Designing a minibinder for a Streptomyces AbrB/MazE/SpoVT protein

Our target was a Streptomyces protein containing a DNA-binding domain of the AbrB/MazE/SpoVT family. Here is its sequence, which may be only one domain of the protein: MRRKHQQRSTAMAAGEVAGVPCMLKWPAQVSRWRAGRLLAGANPLIWKSTFGNQATLPADLRKVGVRSPSLREAVAVNPGCRVVECNSSDGEVLIAVMPSELALVIGALGKV

We began with this 78-residue minibinder: DSLFSDDVKAYYKQNGNEQYYIVEVDANKLSEKDEKLFKRYAKKNMEFQKLVTDGKADVTVKVYKKDGRLKMEISIRQ

The predicted pose of the binder on its target:
Amino acid sequence: MRRKHQQRSTAMAAGEVAGVPCMLKWPAQVSRWRAGRLLAGANPLIWKSTFGNQATLPADLRKVGVRSPSLREAVAVNPGCRVVECNSSDGEVLIAVMPSELALVIGALGKV
Amino acid sequence: DSLFSDDVKAYYKQNGNEQYYIVEVDANKLSEKDEKLFKRYAKKNMEFQKLVTDGKADVTVKVYKKDGRLKMEISIRQ
Repeated sequence: MRRKHQQRSTAMAAGEVAGVPCMLKWPAQVSRWRAGRLLAGANPLIWKSTFGNQATLPADLRKVGVRSPSLREAVAVNPGCRVVECNSSDGEVLIAVMPSELALVIGALGKV
Repeated sequence: DSLFSDDVKAYYKQNGNEQYYIVEVDANKLSEKDEKLFKRYAKKNMEFQKLVTDGKADVTVKVYKKDGRLKMEISIRQ
């Protein structure tokens, strides 16, 4: 008894194709918010910008909070977003996502 | 100090296939650099909404001044 279709779906989701639209701010790299996609199935997490640049997020990234955008952030990231605050050995990482994707992103961060 | 949180307003409404975001700031307290940054962020927000809708929505952005306020209006129609 084998689930060939399930094995294919799992392999396709293993960090290659899943992308969560988000905005990323990672001051150790660039201090501005950038639009892109978070590959939530990857370990460590990978973020791809809309311009094709790719960043591997720190392996020790951990969520420390979820909040609404601040005044300046609401100008940059859509006031309906939630901001996931993360810490790492490479400093703070902020991930802004629409509410419908929040659970997926939190789940990806919690697998460590 | 000096940001006036009550001077920033954000409106969101959804009506079927349409969504509207409006962000307003008091233009009197913004430097010329802040206004340029506001316009840059409006463009970034449009790019983000195109990502969220996988390029299938009609996304438009307007930036304008009215009644002493700088406004960003984002419309998303599917």

The target site included strand residues Pro21 to Met23 and Arg34 to Arg37, a helix from Leu71 to Ala76, and loop residues such as Asn78, Pro79 and Met98. Every structure and binding outcome I'll describe was computed, with nothing measured at the bench. At the outset, the binder could not be placed on the target with confidence.

Round one tried Y12R, in the binder's first strand. Applied to the starting design, it was predicted to be about binding-neutral. Neither tyrosine nor arginine gave a dependable pose, so there were no contacts to compare, and the starting design stayed.

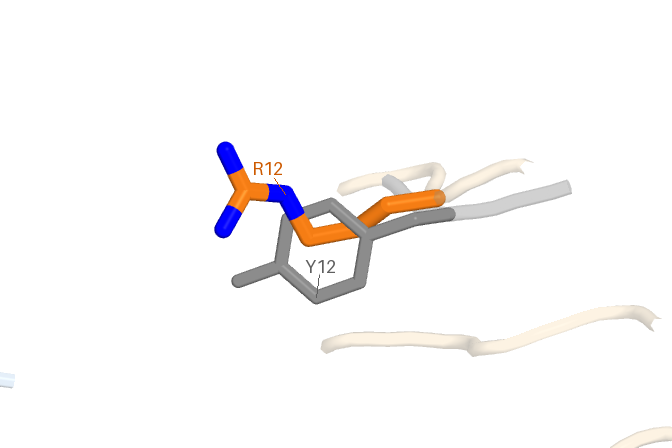
Y12R, with the old side chain gray and the new one orange; target residues, blue in close-ups, are too distant to appear here. These views use one predicted model apiece and draw its polar contacts as dashes; the discussion ignores those that don't recur across predictions.

Round two made the loop mutation D6V. The variant's predicted affinity was far higher, and it became the best design so far. Val6 had no consistent contact with the target, so contacts don't explain the gain. Perhaps removing a negative charge changed how the loop sat.

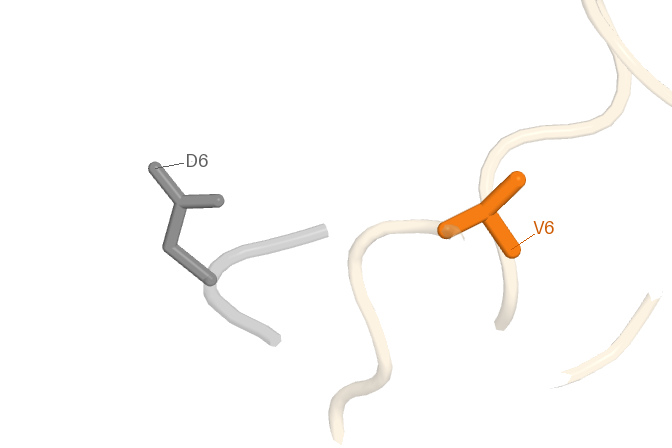
D6V, with the old binder laid onto the new pose and no target residue near enough to draw.

Round three tried F48N, in the binder's helix. With the Val6 design as the baseline, it sharply lowered predicted affinity. Phe48 had nestled against the target's Pro21, Cys22, Met23, Asn78, Cys81 and Met98. With asparagine the pose became uncertain, probably because a small polar amide could not cover that largely hydrophobic patch.

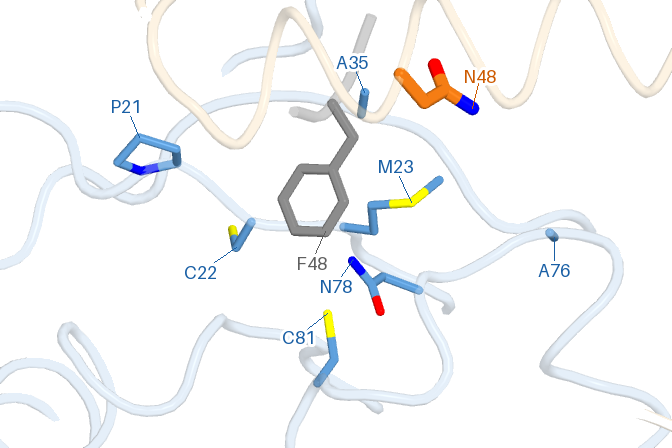
F48N beside target Pro21, Cys22, Met23, Asn78 and Cys81.

Round four brought L51V, a turn along the helix. I'd call it a heavy loser for predicted binding. Leu51 had rested on the target's Pro21, Ala35, Gly36 and Thr50, and the variant had no reliable placement. Valine is shorter and less comfortable in helices, and either could have mattered.

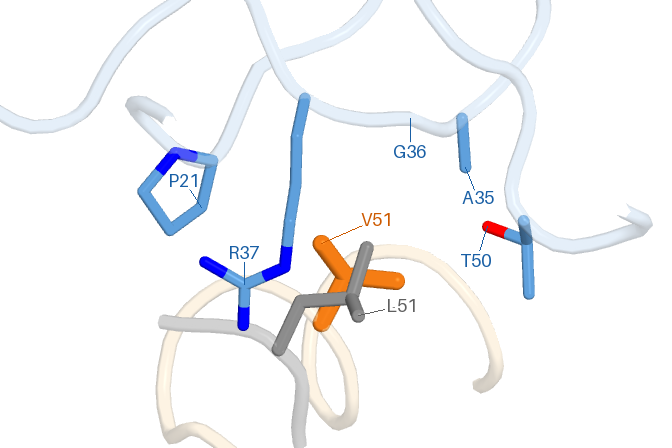
L51V beside target Pro21, Ala35, Gly36, Arg37 and Thr50.

Round five tried V23L, in the second strand. According to the prediction, it made the binder worse at holding the target. Leucine kept valine's contacts with target Val75 and Pro79 and added Ala74. Elsewhere, binder Asn45 gained a hydrogen bond to the target's Val75 backbone, and binder Phe48 traded target Asn78 for Val77. The extra bulk may have nudged the interface into a poorer fit.

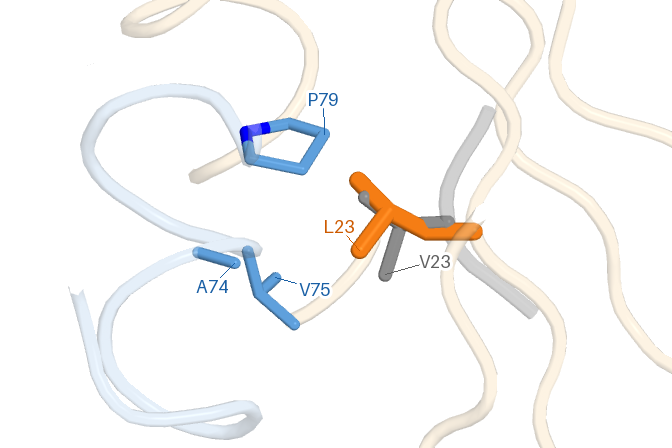
V23L with target Ala74, Val75 and Pro79.

In round six, under F48Y, predicted affinity went down steeply. Tyrosine kept most of phenylalanine's packing and added a hydrogen bond to the target's Met98 backbone. But target Asn78 lost both its contact with the ring and its hydrogen bond to binder Asn45. I suspect the hydroxyl fitted only by disturbing its neighbours.

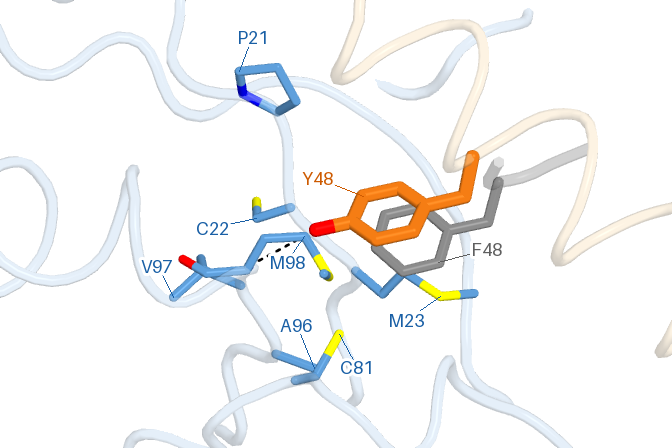
F48Y among target Pro21, Cys22, Met23, Cys81 and Met98.

Round seven tried F4L, in the binder's opening loop. Applied to the best design so far, it was predicted to disfavor binding. Phe4 had lain against target Arg72 and Val75, whereas leucine offered only a backbone hydrogen bond to Arg72. Binder Tyr21 also left target Gly80 and Met98, and binder Asn45 lost its hydrogen bond to target Asn78.

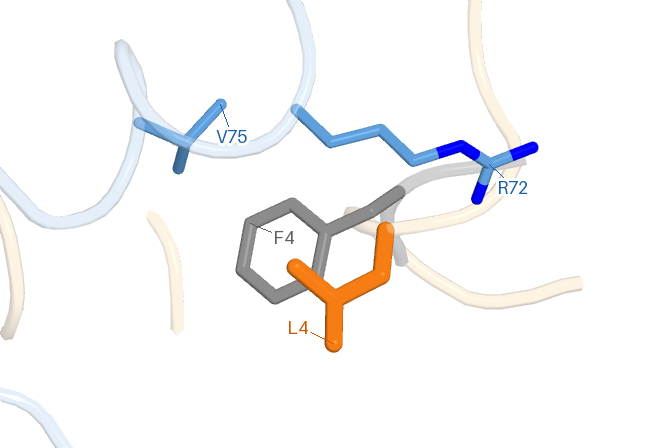
F4L with target Arg72 and Val75.

Round eight made I22V, in the second strand. The variant's modelled affinity was lower than that of the Val6 design. Ile22 had only grazed target Pro79, and valine made no lasting contact. Its binder neighbours Tyr21 and Val23 lost contacts too, so isoleucine may have helped position the strand.

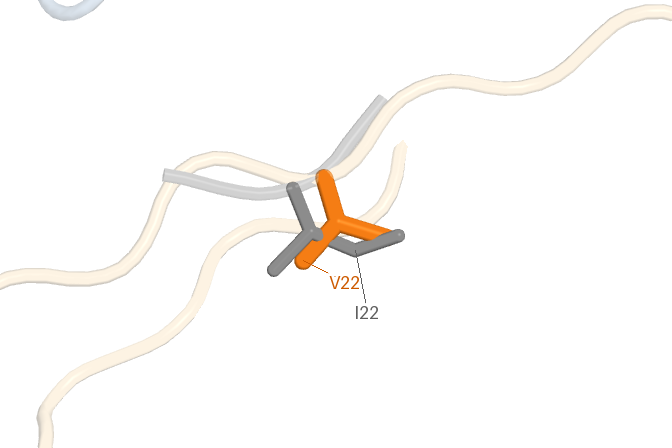
I22V, with no target residue close enough to show.

Round nine tried N45F, in the helix. Against the same baseline, it greatly lowered predicted affinity. Asn45 had touched and hydrogen-bonded to target Asn78, and with phenylalanine no trustworthy pose emerged. A rigid ring with no polar group probably suited that spot poorly.

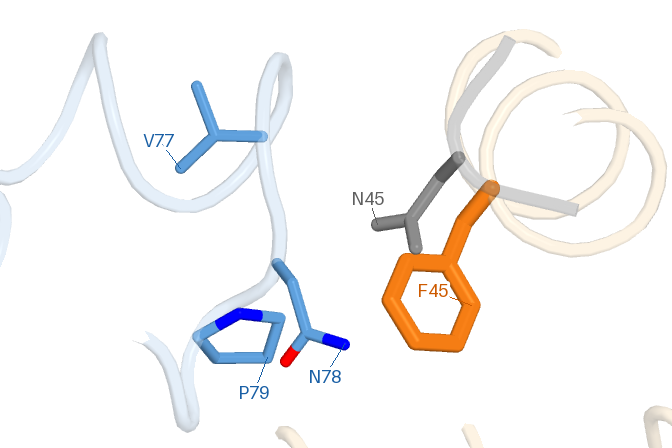
N45F with target Val77, Asn78 and Pro79.

Round ten brought F48E. I'd call it a big loser for computed binding. The ring's broad contact around target Pro21, Met23 and Met98 gave way to an uncertain pose. Burying a charge is costly, and together with asparagine and tyrosine, this suggested a patch intolerant of polar groups.

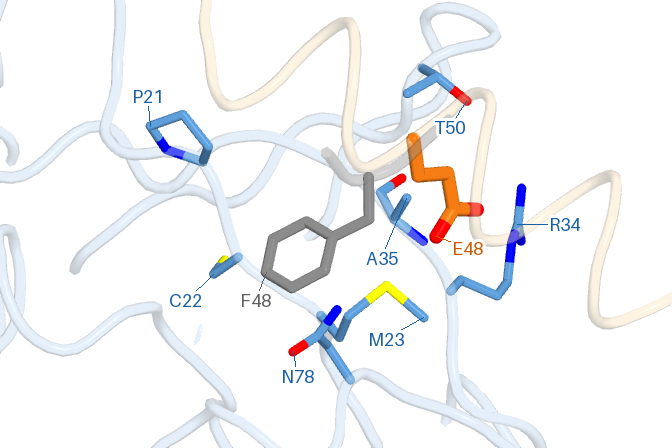
F48E laid onto the earlier pose, near target Pro21, Cys22, Met23, Arg34 and Asn78.

Round eleven tried V52I, also in the helix. According to the prediction, it made the binder much worse at holding the target. Val52 had leaned on target Met98, while the variant could not be placed reliably. There may have been no room for even one more carbon.

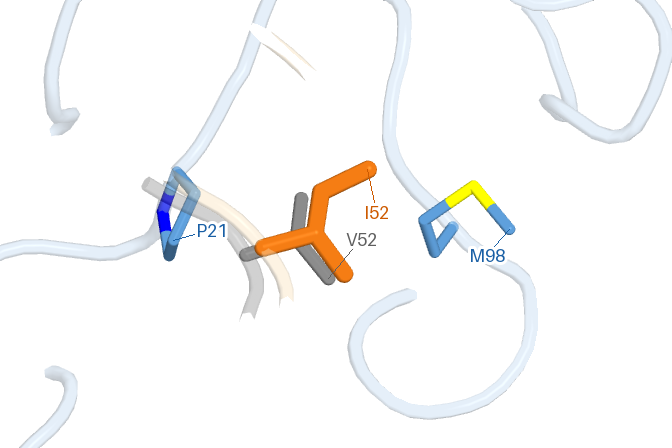
V52I with target Pro21 and Met98.

In round twelve, under F4N, expected affinity went down. Like leucine, asparagine replaced the ring's packing with a backbone hydrogen bond to target Arg72. Binder Tyr12 took over from Tyr21 at target Gly80, and binder Asn45 came away from target Asn78. Both replacements suggested that the aromatic ring helped seat the binder.

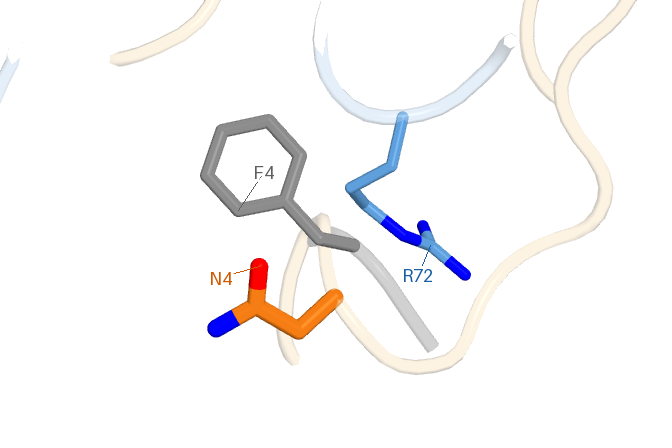
F4N near target Arg72, with the old binder laid onto the new pose.

Round thirteen tried V52T. Applied to the best design so far, still carrying only D6V, it disfavored predicted binding. Threonine kept target Met98 and added Pro21. Other contacts appeared elsewhere, but binder Tyr21 lost target Gly80 and Met98, and binder Val23 lost target Pro79. Threonine has valine's shape, which may be why it cost less than isoleucine, but it brings a hydroxyl to a greasy surface.

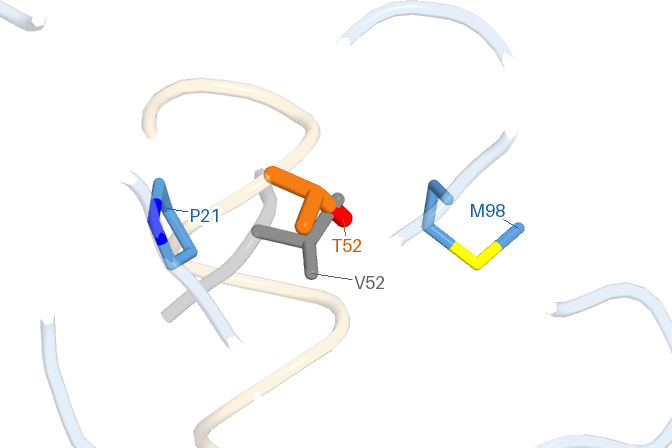
V52T with target Pro21 and Met98.

Round fourteen reversed a charge in the helix with K44E. The variant's predicted affinity was far higher, and it became the best design so far. Lys44 had merely brushed target Trp33. Glutamate lay against target Arg34, formed a salt bridge with it, and hydrogen-bonded to the backbone of Ala35. An acid presumably suited this arginine-rich stretch better than another positive charge. Binder Leu37 and Tyr41 also met target Arg32, and binder Val23 reached target Ala74, although binder Ala10 and Tyr21 gave up contacts.

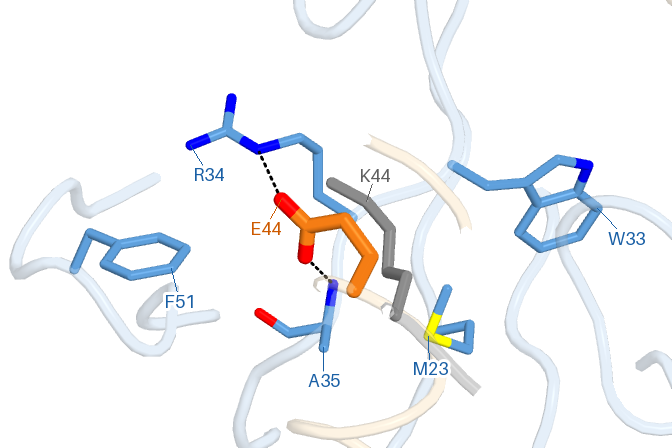
K44E with target Met23, Trp33, Arg34, Ala35 and Phe51.

Round fifteen tried N45R, next door. With the Val6 and Glu44 design as the baseline, it raised predicted affinity and was kept. By then Asn45 only skimmed target Ala76, Val77 and Asn78. Arginine settled against that stretch and hydrogen-bonded to the target's Ala74 backbone, while binder Phe4 regained its packing against target Arg72. Unlike the phenylalanine tried in the earlier design, arginine combines flexible reach with a polar tip, which plausibly made the difference.

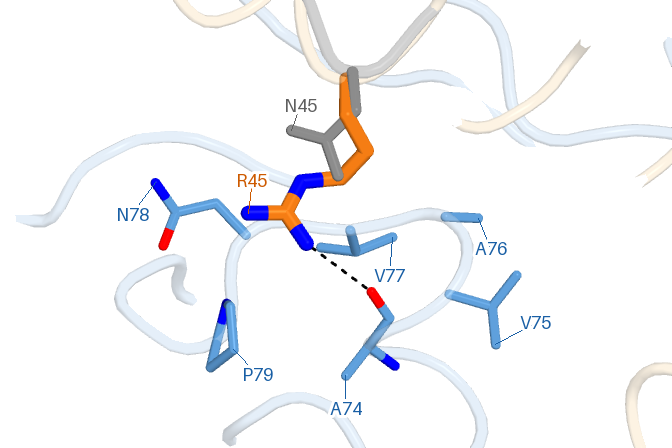
N45R with target Ala74, Val75, Ala76, Val77 and Asn78.

Round sixteen made M72V, in the fourth strand. Against the new best, I'd call it a loser for predicted binding. Met72 had reached target Val75, which the shorter valine no longer held. Binder Arg45 shifted its hydrogen bond from target Ala74 to Val75, and binder Lys43 left target Phe51. New contacts from binder Tyr21 apparently did not compensate.

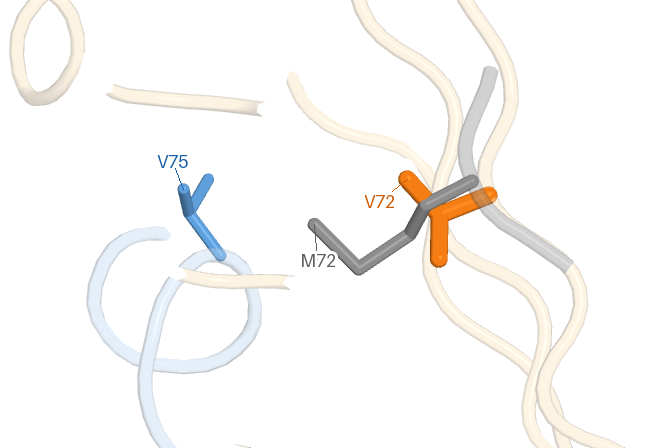
M72V with target Val75.

Round seventeen tried E47Q, in the helix. According to the prediction, it made the binder about as good at holding the target as before, and it was not kept. Both side chains only grazed target Ala35 and Thr50, so the charge probably mattered little there.

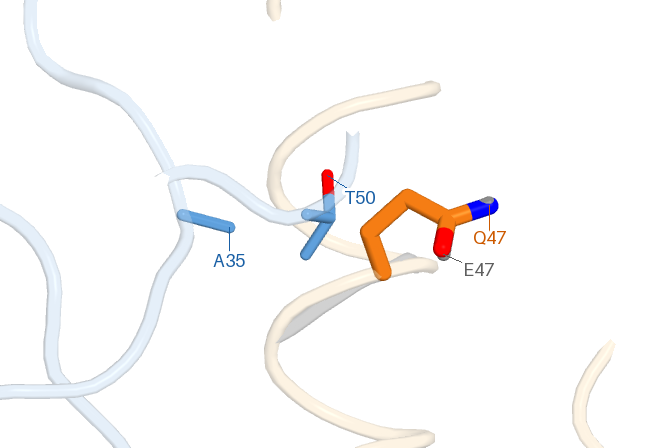
E47Q with target Ala35 and Thr50.

The best design overall carried D6V, K44E and N45R. It had a confidently modelled interface and was predicted to bind far better than the start. Here is its sequence: DSLFSVDVKAYYKQNGNEQYYIVEVDANKLSEKDEKLFKRYAKERMEFQKLVTDGKADVTVKVYKKDGRLKMEISIRQ

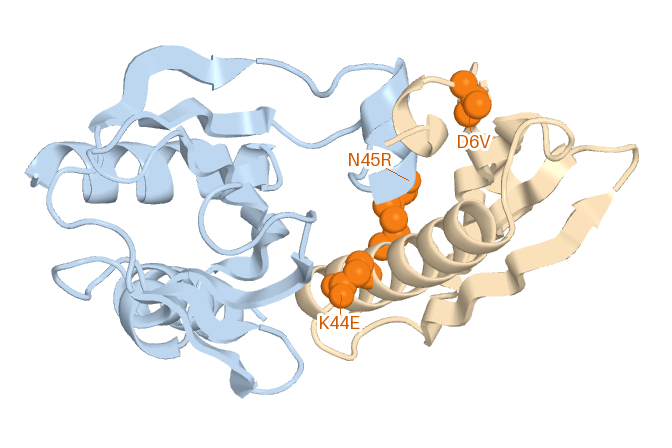
The final complex, with the target pale blue, the binder pale orange and the side chains changed from the start as orange spheres.

So what did this target want? The predictions favored a binder helix with Phe48 on the hydrophobic patch around target Pro21, Met23 and Met98, supported by leucine at 51 and a small, nonpolar valine at 52. On the same helix, they favored an acid at 44 facing target Arg34, and a long hydrogen-bond donor at 45 reaching the target's Ala74 backbone. Around target Arg72 and Val75, they preferred the binder's aromatic Phe4, compact Val23 and long Met72. Binder Val6 and Ile22 were also preferred, despite little or no direct contact.

They argued against polar groups at binder positions 48 and 52, a phenyl ring at 45, extra bulk at 23 or 52, and smaller side chains at 4, 22, 51 or 72. Several of those mutations added a hydrogen bond or a contact and still lowered predicted binding, so judge any new contact together with what it displaces.